The target is a pyridoxamine 5'-phosphate oxidase family protein from Microbacteriaceae.

Target sequence: MTENTSDSSLQSRRETVHEIIGRASIAMLTTRTASGSLHARPLAIVTRDSEPSALYFFTGHPSEKTDELAAFPLVNVSISESKGYLSLTGSASVTRDAALIDELWNPGAEAWFEGGKIDPSVALIRVDLAAAEYWDTDKPAIAKAVEFVRGLTSDHEPDMGEHGTVTL

Starting nanobody, numbered sequentially and not by an antibody scheme: QVQLQESGGGLVQAGGSLRLSCAASGSISGIYAMGWYRQAPGKQRELLASILSDGSTLYADSVKDRFTISRDNAKNTVYLQINSLKPEDTAVYYCNSIVRVPGRPGPRYWGQGTQVTVSS

Every structure and every effect on binding described here comes from computation, not experiment.

Round 1 introduces L52F in CDR2, and the variant is a better predicted binder. The nanobody's Leu52 rests against target Arg96 and Pro120, and Phe52 keeps both partners. The gain may therefore lie in the quality of the fit, since an aromatic ring offers a broad, flat face to a proline ring and an arginine side chain. This variant becomes the reference, the best design so far, on which subsequent replacements are made.

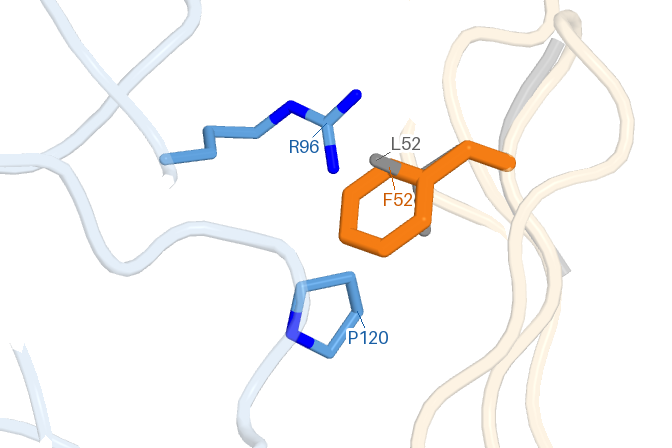
L52F beside target Arg96 and Pro120, with the old side chain in gray, the new one in orange and target residues in blue. Here and below, any dashes link polar atoms that lie close in one sampled model; some don't hold up in repeat predictions, and the text doesn't count them.

Round 2 combines T57K/I98L/R100Y/R108K, and predicted binding is essentially unchanged. Position 57 in CDR2 has no lasting contact with either side chain. In CDR3, Leu98 lies against target Pro62, Pro120 and Ser121 as isoleucine does, while Tyr100 stays on target Pro62 and exchanges arginine's salt bridge to Asp67 for packing and a hydrogen bond. Arg108 forms a salt bridge with target Asp119 and a hydrogen bond with Ser121, whereas Lys108 only grazes Asp119. The nanobody's Ser50 also loses contact with target Pro120. These changes may be individually minor or may offset one another, and none is retained.

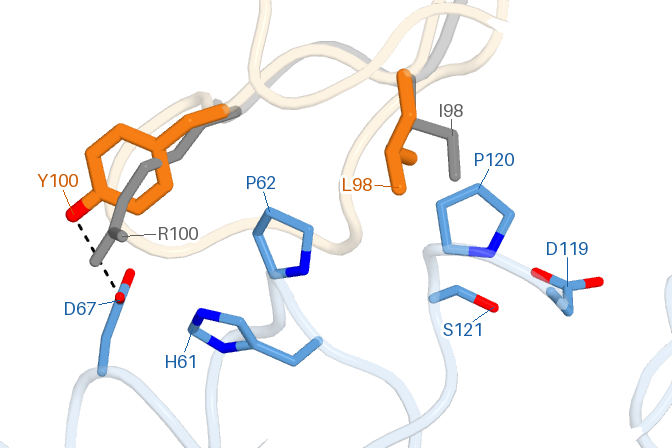
I98L and R100Y among target His61, Pro62, Asp67, Asp119, Pro120 and Ser121.

With Y32M/F52E/Y59F/G103R in round 3, the modelled interface deteriorates severely. The variant cannot be placed reliably on the target, so only the old contacts can be examined. In the reference, Tyr32 of CDR1 lies against target His61 and Pro62 and hydrogen-bonds to Arg96, and Phe52 covers target Arg96 and Pro120. Tyr59 of CDR2 merely brushes target Ile118, while the backbone of Gly103 in CDR3 hydrogen-bonds to target Asp67. Losing two aromatic rings from the interface is a plausible cause, but the four effects cannot be separated. The reference stands.

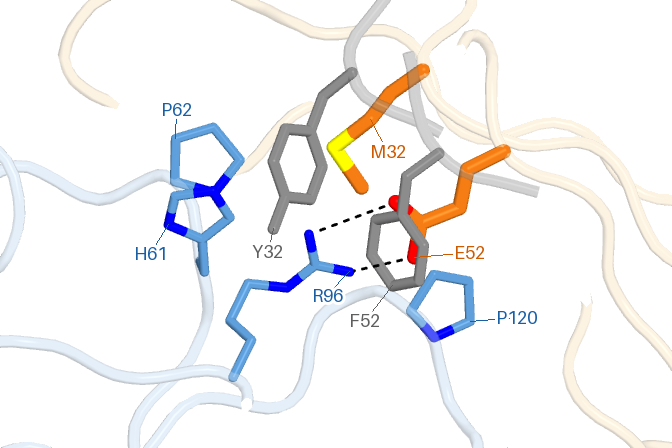
Y32M and F52E with target His61, Pro62, Arg96 and Pro120.

Round 4 tests L58K in CDR2, and the predicted effect is neutral. Lys58 leans on target Ile118 just as leucine does, probably because the hydrocarbon stem of lysine can stand in for an aliphatic side chain. Leucine is kept.

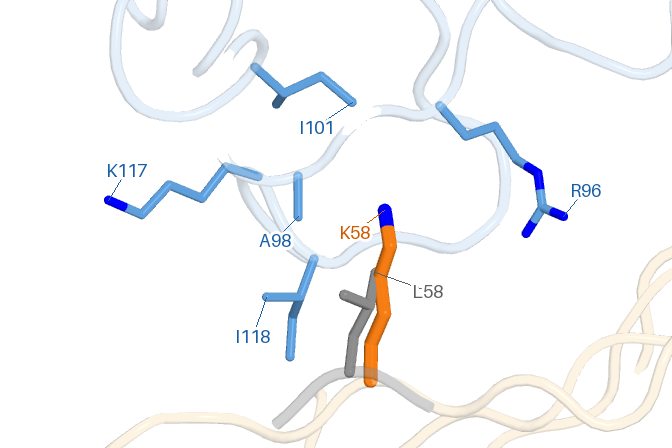
L58K near target Ile118, with Arg96, Ala98, Ile101 and Lys117 also drawn.

In round 5, Y32V gives a far poorer predicted binder. No dependable arrangement of the complex emerges, and here a single replacement is responsible. Valine is short and branched, so it presumably cannot reach across target His61 and Pro62 as the tyrosine ring does, and it has no hydroxyl to offer Arg96. The nanobody retains Tyr32.

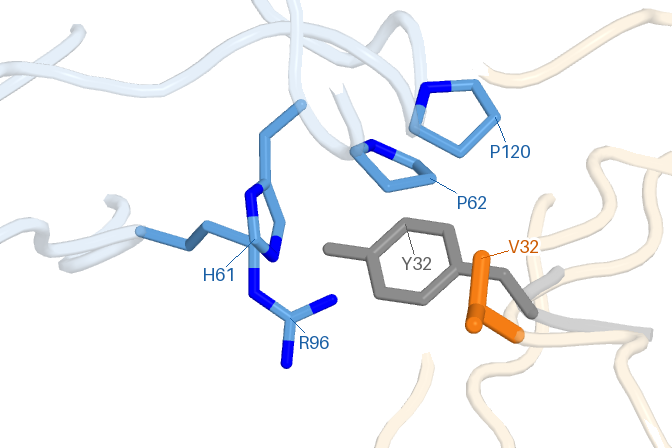
Y32V with target His61, Pro62, Arg96 and Pro120.

Round 6 tries Y32S at the same position, and predicted binding is greatly reduced. The nanobody's placement is again uncertain. Serine has a hydroxyl, but holds it close to the backbone and offers no ring to target His61 and Pro62. A hydroxyl alone thus appears insufficient, and the replacement is discarded.

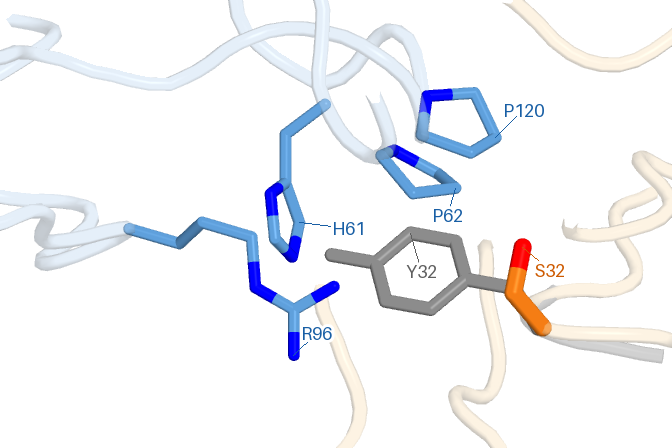
Y32S with target His61, Pro62, Arg96 and Pro120.

Round 7 makes P105D in CDR3, and the modelled interface improves. Pro105 only skims target Pro62 and Ser63, whereas Asp105 settles against Ser63 and hydrogen-bonds to the backbone of Glu64. Target Glu64 lies where a loop gives way to a helix, and backbone NH groups exposed at such sites are good partners for a short carboxylate. This may explain why an acidic residue is welcome so near a glutamate, although release from proline's rigidity could also help. P105D joins L52F in the reference.

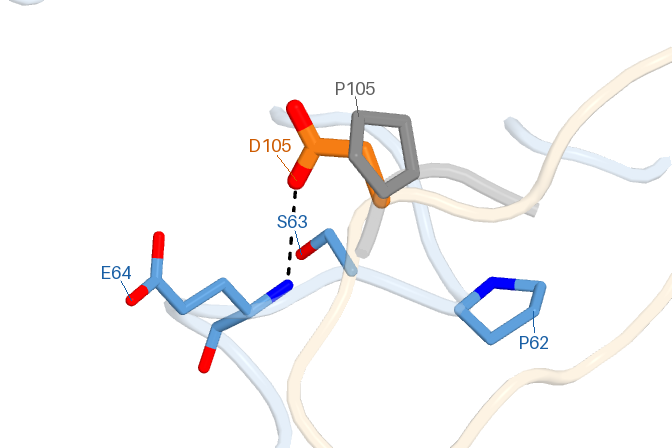
P105D alongside target Pro62, Ser63 and Glu64.

For S53D/R100H/R104K/R108N, in round 8, predicted binding stays about the same. Neither serine nor aspartate at CDR2 position 53 engages the target consistently. His100 keeps the contact with target Pro62 and meets Asp67 through packing and a hydrogen bond instead of a salt bridge. The main-chain hydrogen bond between the nanobody's Arg104 and target Glu64 gives way to glancing contacts of Lys104 with Pro62, Ser63, Glu64 and Asp67. Asn108 loses the links to target Asp119 and Ser121. The contacts do not explain why these losses cost so little. The set is not carried forward.

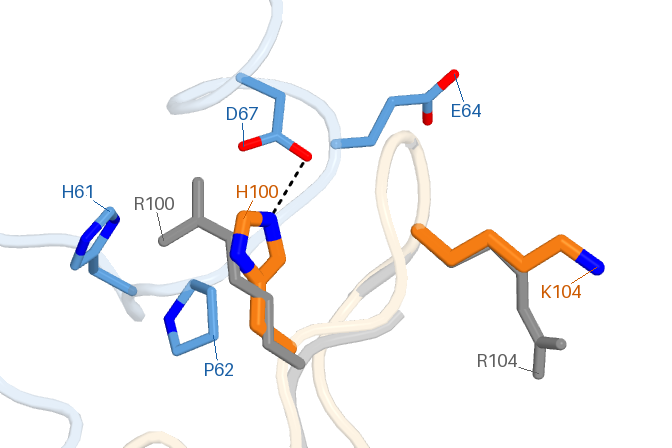
R100H and R104K with target His61, Pro62, Glu64 and Asp67.

Round 9 introduces Y32L, and the predicted effect is strongly negative. The complex has no reliable geometry from which to read new contacts. Leucine is larger than valine and also hydrophobic, yet it too fails to substitute for tyrosine. Together, the three single replacements suggest that target His61 and Pro62 call for a flat aromatic surface, perhaps helped by the hydroxyl's reach to Arg96. Tyr32 stays.

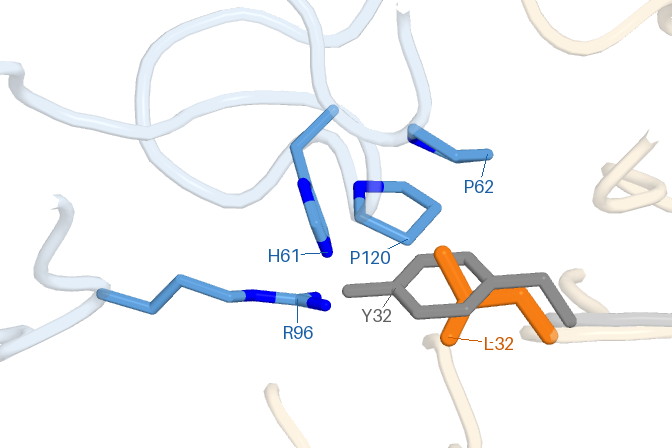
Y32L with target His61, Pro62, Arg96 and Pro120.

D105F, in round 10, yields a poorer predicted binder. Phe105 touches target Gly60 but gives up aspartate's contact with Ser63 and its hydrogen bond to the Glu64 backbone. A phenyl ring cannot make that bond, which supports the inference that this site rewards a polar acceptor more than hydrophobic bulk. The reference keeps Asp105.

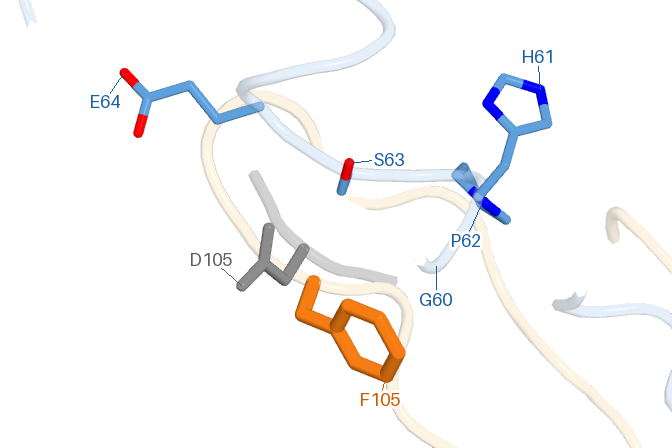
D105F beside the target segment from Gly60 to Glu64.

In round 11 the replacement is G103T, and predicted binding is reduced. The backbone of Gly103 hydrogen-bonds to target Asp67, whereas Thr103 makes only faint contact with Glu64 and Asp67. Glycine can adopt backbone angles that are difficult for a β-branched residue, so threonine may reshape this part of CDR3 enough to break the bond. Glycine is retained.

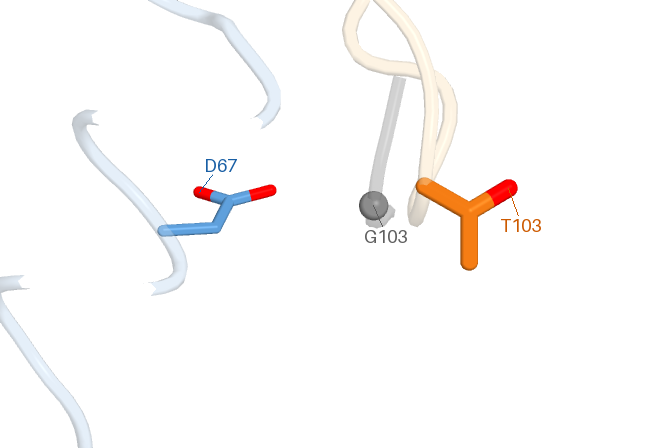
G103T next to target Asp67.

Round 12 combines S56E/I98L/R100H/P107K, and predicted binding is improved. In CDR2, Ser56 has no stable partner, but the longer, negatively charged Glu56 forms a salt bridge with target Arg96. Leu98 preserves the contacts with target Pro62, Pro120 and Ser121. His100 remains on target Pro62 and trades the salt bridge to Asp67 for packing and a hydrogen bond, while CDR3 position 107 makes no persistent contact before or after. The new salt bridge is the likeliest source of the gain, particularly as I98L and R100H each appear in an earlier neutral combination, but no variant isolates it. All four replacements enter the reference.

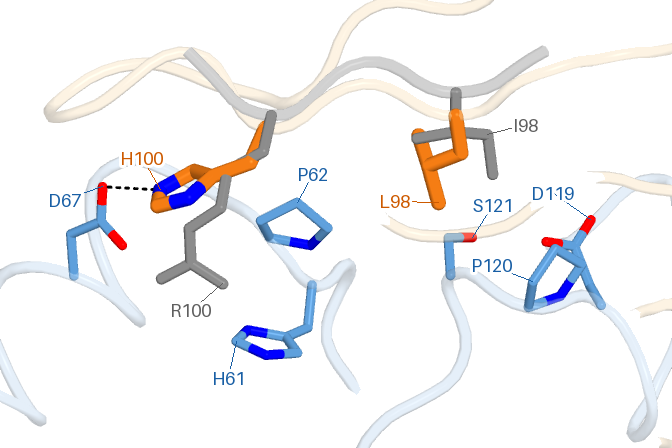
I98L and R100H among target His61, Pro62, Asp67, Asp119, Pro120 and Ser121.

Round 13 tests R108K alone, with no appreciable change in predicted binding. Lys108 here maintains the salt bridge to target Asp119 but lacks arginine's hydrogen bond to Ser121, which suggests that this bond contributes little. Arginine remains in the reference.

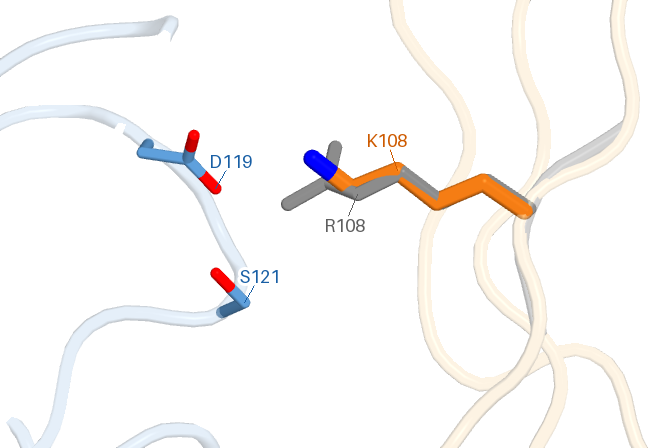
R108K with target Asp119 and Ser121.

Round 14 brings together A33F/S50D/R104N/D105P, and the result is a much poorer predicted binder. Its position on the target cannot be assigned with confidence. In the reference, Ala33 of CDR1 and Ser50 of CDR2 both sit against target Pro120, where a bulky ring might clash and a carboxylate might be buried without a partner. Arg104 and Asp105 both hydrogen-bond to the backbone of target Glu64, and restoring proline reverses the favorable replacement of round 7. Any of these changes could contribute, and none is adopted.

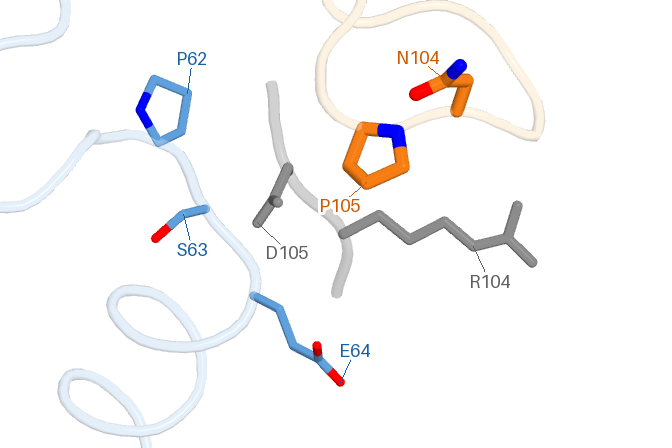
D105P and R104N near target Pro62, Ser63 and Glu64, with the variant superimposed on the earlier design's pose.

With D54N in round 15, predicted binding is effectively unchanged. Asp54 in CDR2 forms a salt bridge with target Arg96, while the uncharged Asn54 holds no steady contact. The nanobody's Glu56 pairs with the same arginine in the reference, which may make a second carboxylate dispensable. Asp54 is kept.

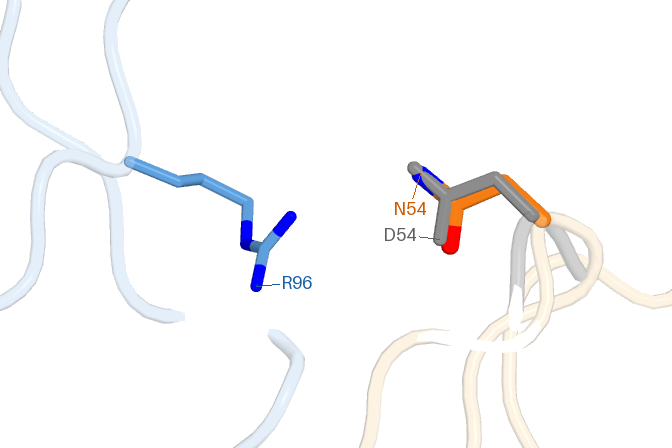
D54N beside target Arg96.

Round 16 examines R108N alone, and the predicted effect is negligible. Asparagine forfeits both the salt bridge to target Asp119 and the hydrogen bond to Ser121. In agreement with rounds 2, 8 and 13, these contacts seem to add little, possibly because surface charges are almost as well satisfied by water as by each other. The reference is unaltered.

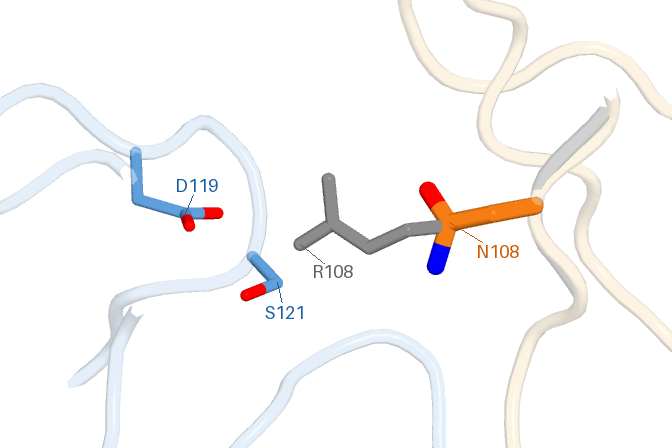
R108N with target Asp119 and Ser121.

L58M, in round 17, gives a comparable predicted binder. Methionine rests on target Ile118, as leucine and lysine do at this position. The contact appears to accept several side chains with a nonpolar stretch, and Leu58 stays.

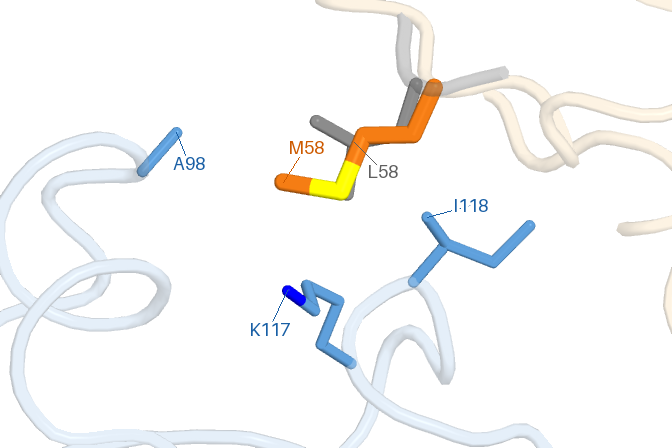
L58M near target Ala98, Lys117 and Ile118.

Round 18 makes G106A in CDR3, and the modelled interface neither improves nor deteriorates noticeably. Ala106 preserves glycine's main-chain hydrogen bond with target Pro62 and also packs against that residue, but the nanobody's Leu98 loses its own contact with Pro62. One contact may simply compensate for the other, and the replacement is not taken up.

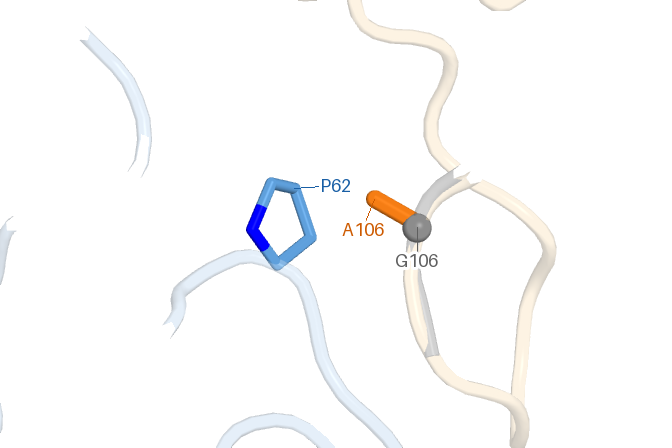
G106A beside target Pro62.

The best design overall is the reference established in round 12, which carries L52F/S56E/I98L/R100H/P105D/P107K. It is a far better predicted binder than the starting nanobody, and its interface is modelled with confidence.

Final sequence: QVQLQESGGGLVQAGGSLRLSCAASGSISGIYAMGWYRQAPGKQRELLASIFSDGETLYADSVKDRFTISRDNAKNTVYLQINSLKPEDTAVYYCNSLVHVPGRDGKRYWGQGTQVTVSS

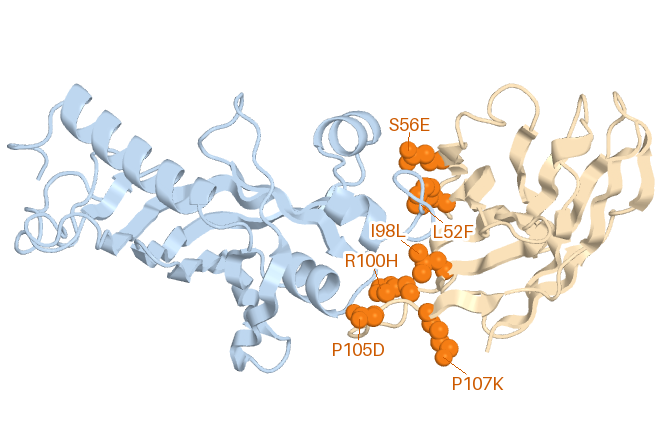
The whole final complex, with the target in pale blue, the nanobody in pale orange and the side chains that differ from the start as orange spheres.

The predictions favor a binder that covers two target loop prolines, Pro62 and Pro120, and makes polar contacts around them. The clearest requirement is the nanobody's Tyr32, against target His61 and Pro62. Its hydrogen bond to Arg96 is absent from the final model, which points to the ring as the important feature, although no other aromatic residue is tested there. At position 52, phenylalanine is preferred to leucine against target Arg96 and Pro120. In CDR3, the predictions favor aspartate at 105, facing the backbone of target Glu64, and glycine at 103, beside target Asp67. Glu56, paired with target Arg96, is favored as part of a set with Leu98, His100 and Lys107.

Nanobody positions 54, 58, 106 and 108 tolerate the replacements tried, even where a salt bridge is lost. The framework contacts, Arg45 with target Glu114 and Leu47 with target Gly115, Ile118 and Asp119, remain untested. The predictions argue against aliphatic or small polar residues at 32, proline or phenylalanine at 105 and threonine at 103. Less certainly, since the evidence comes only from combined replacements, they also discourage bulk at 33 and negative charge at 50 or 52, where the nanobody closes around target Pro120.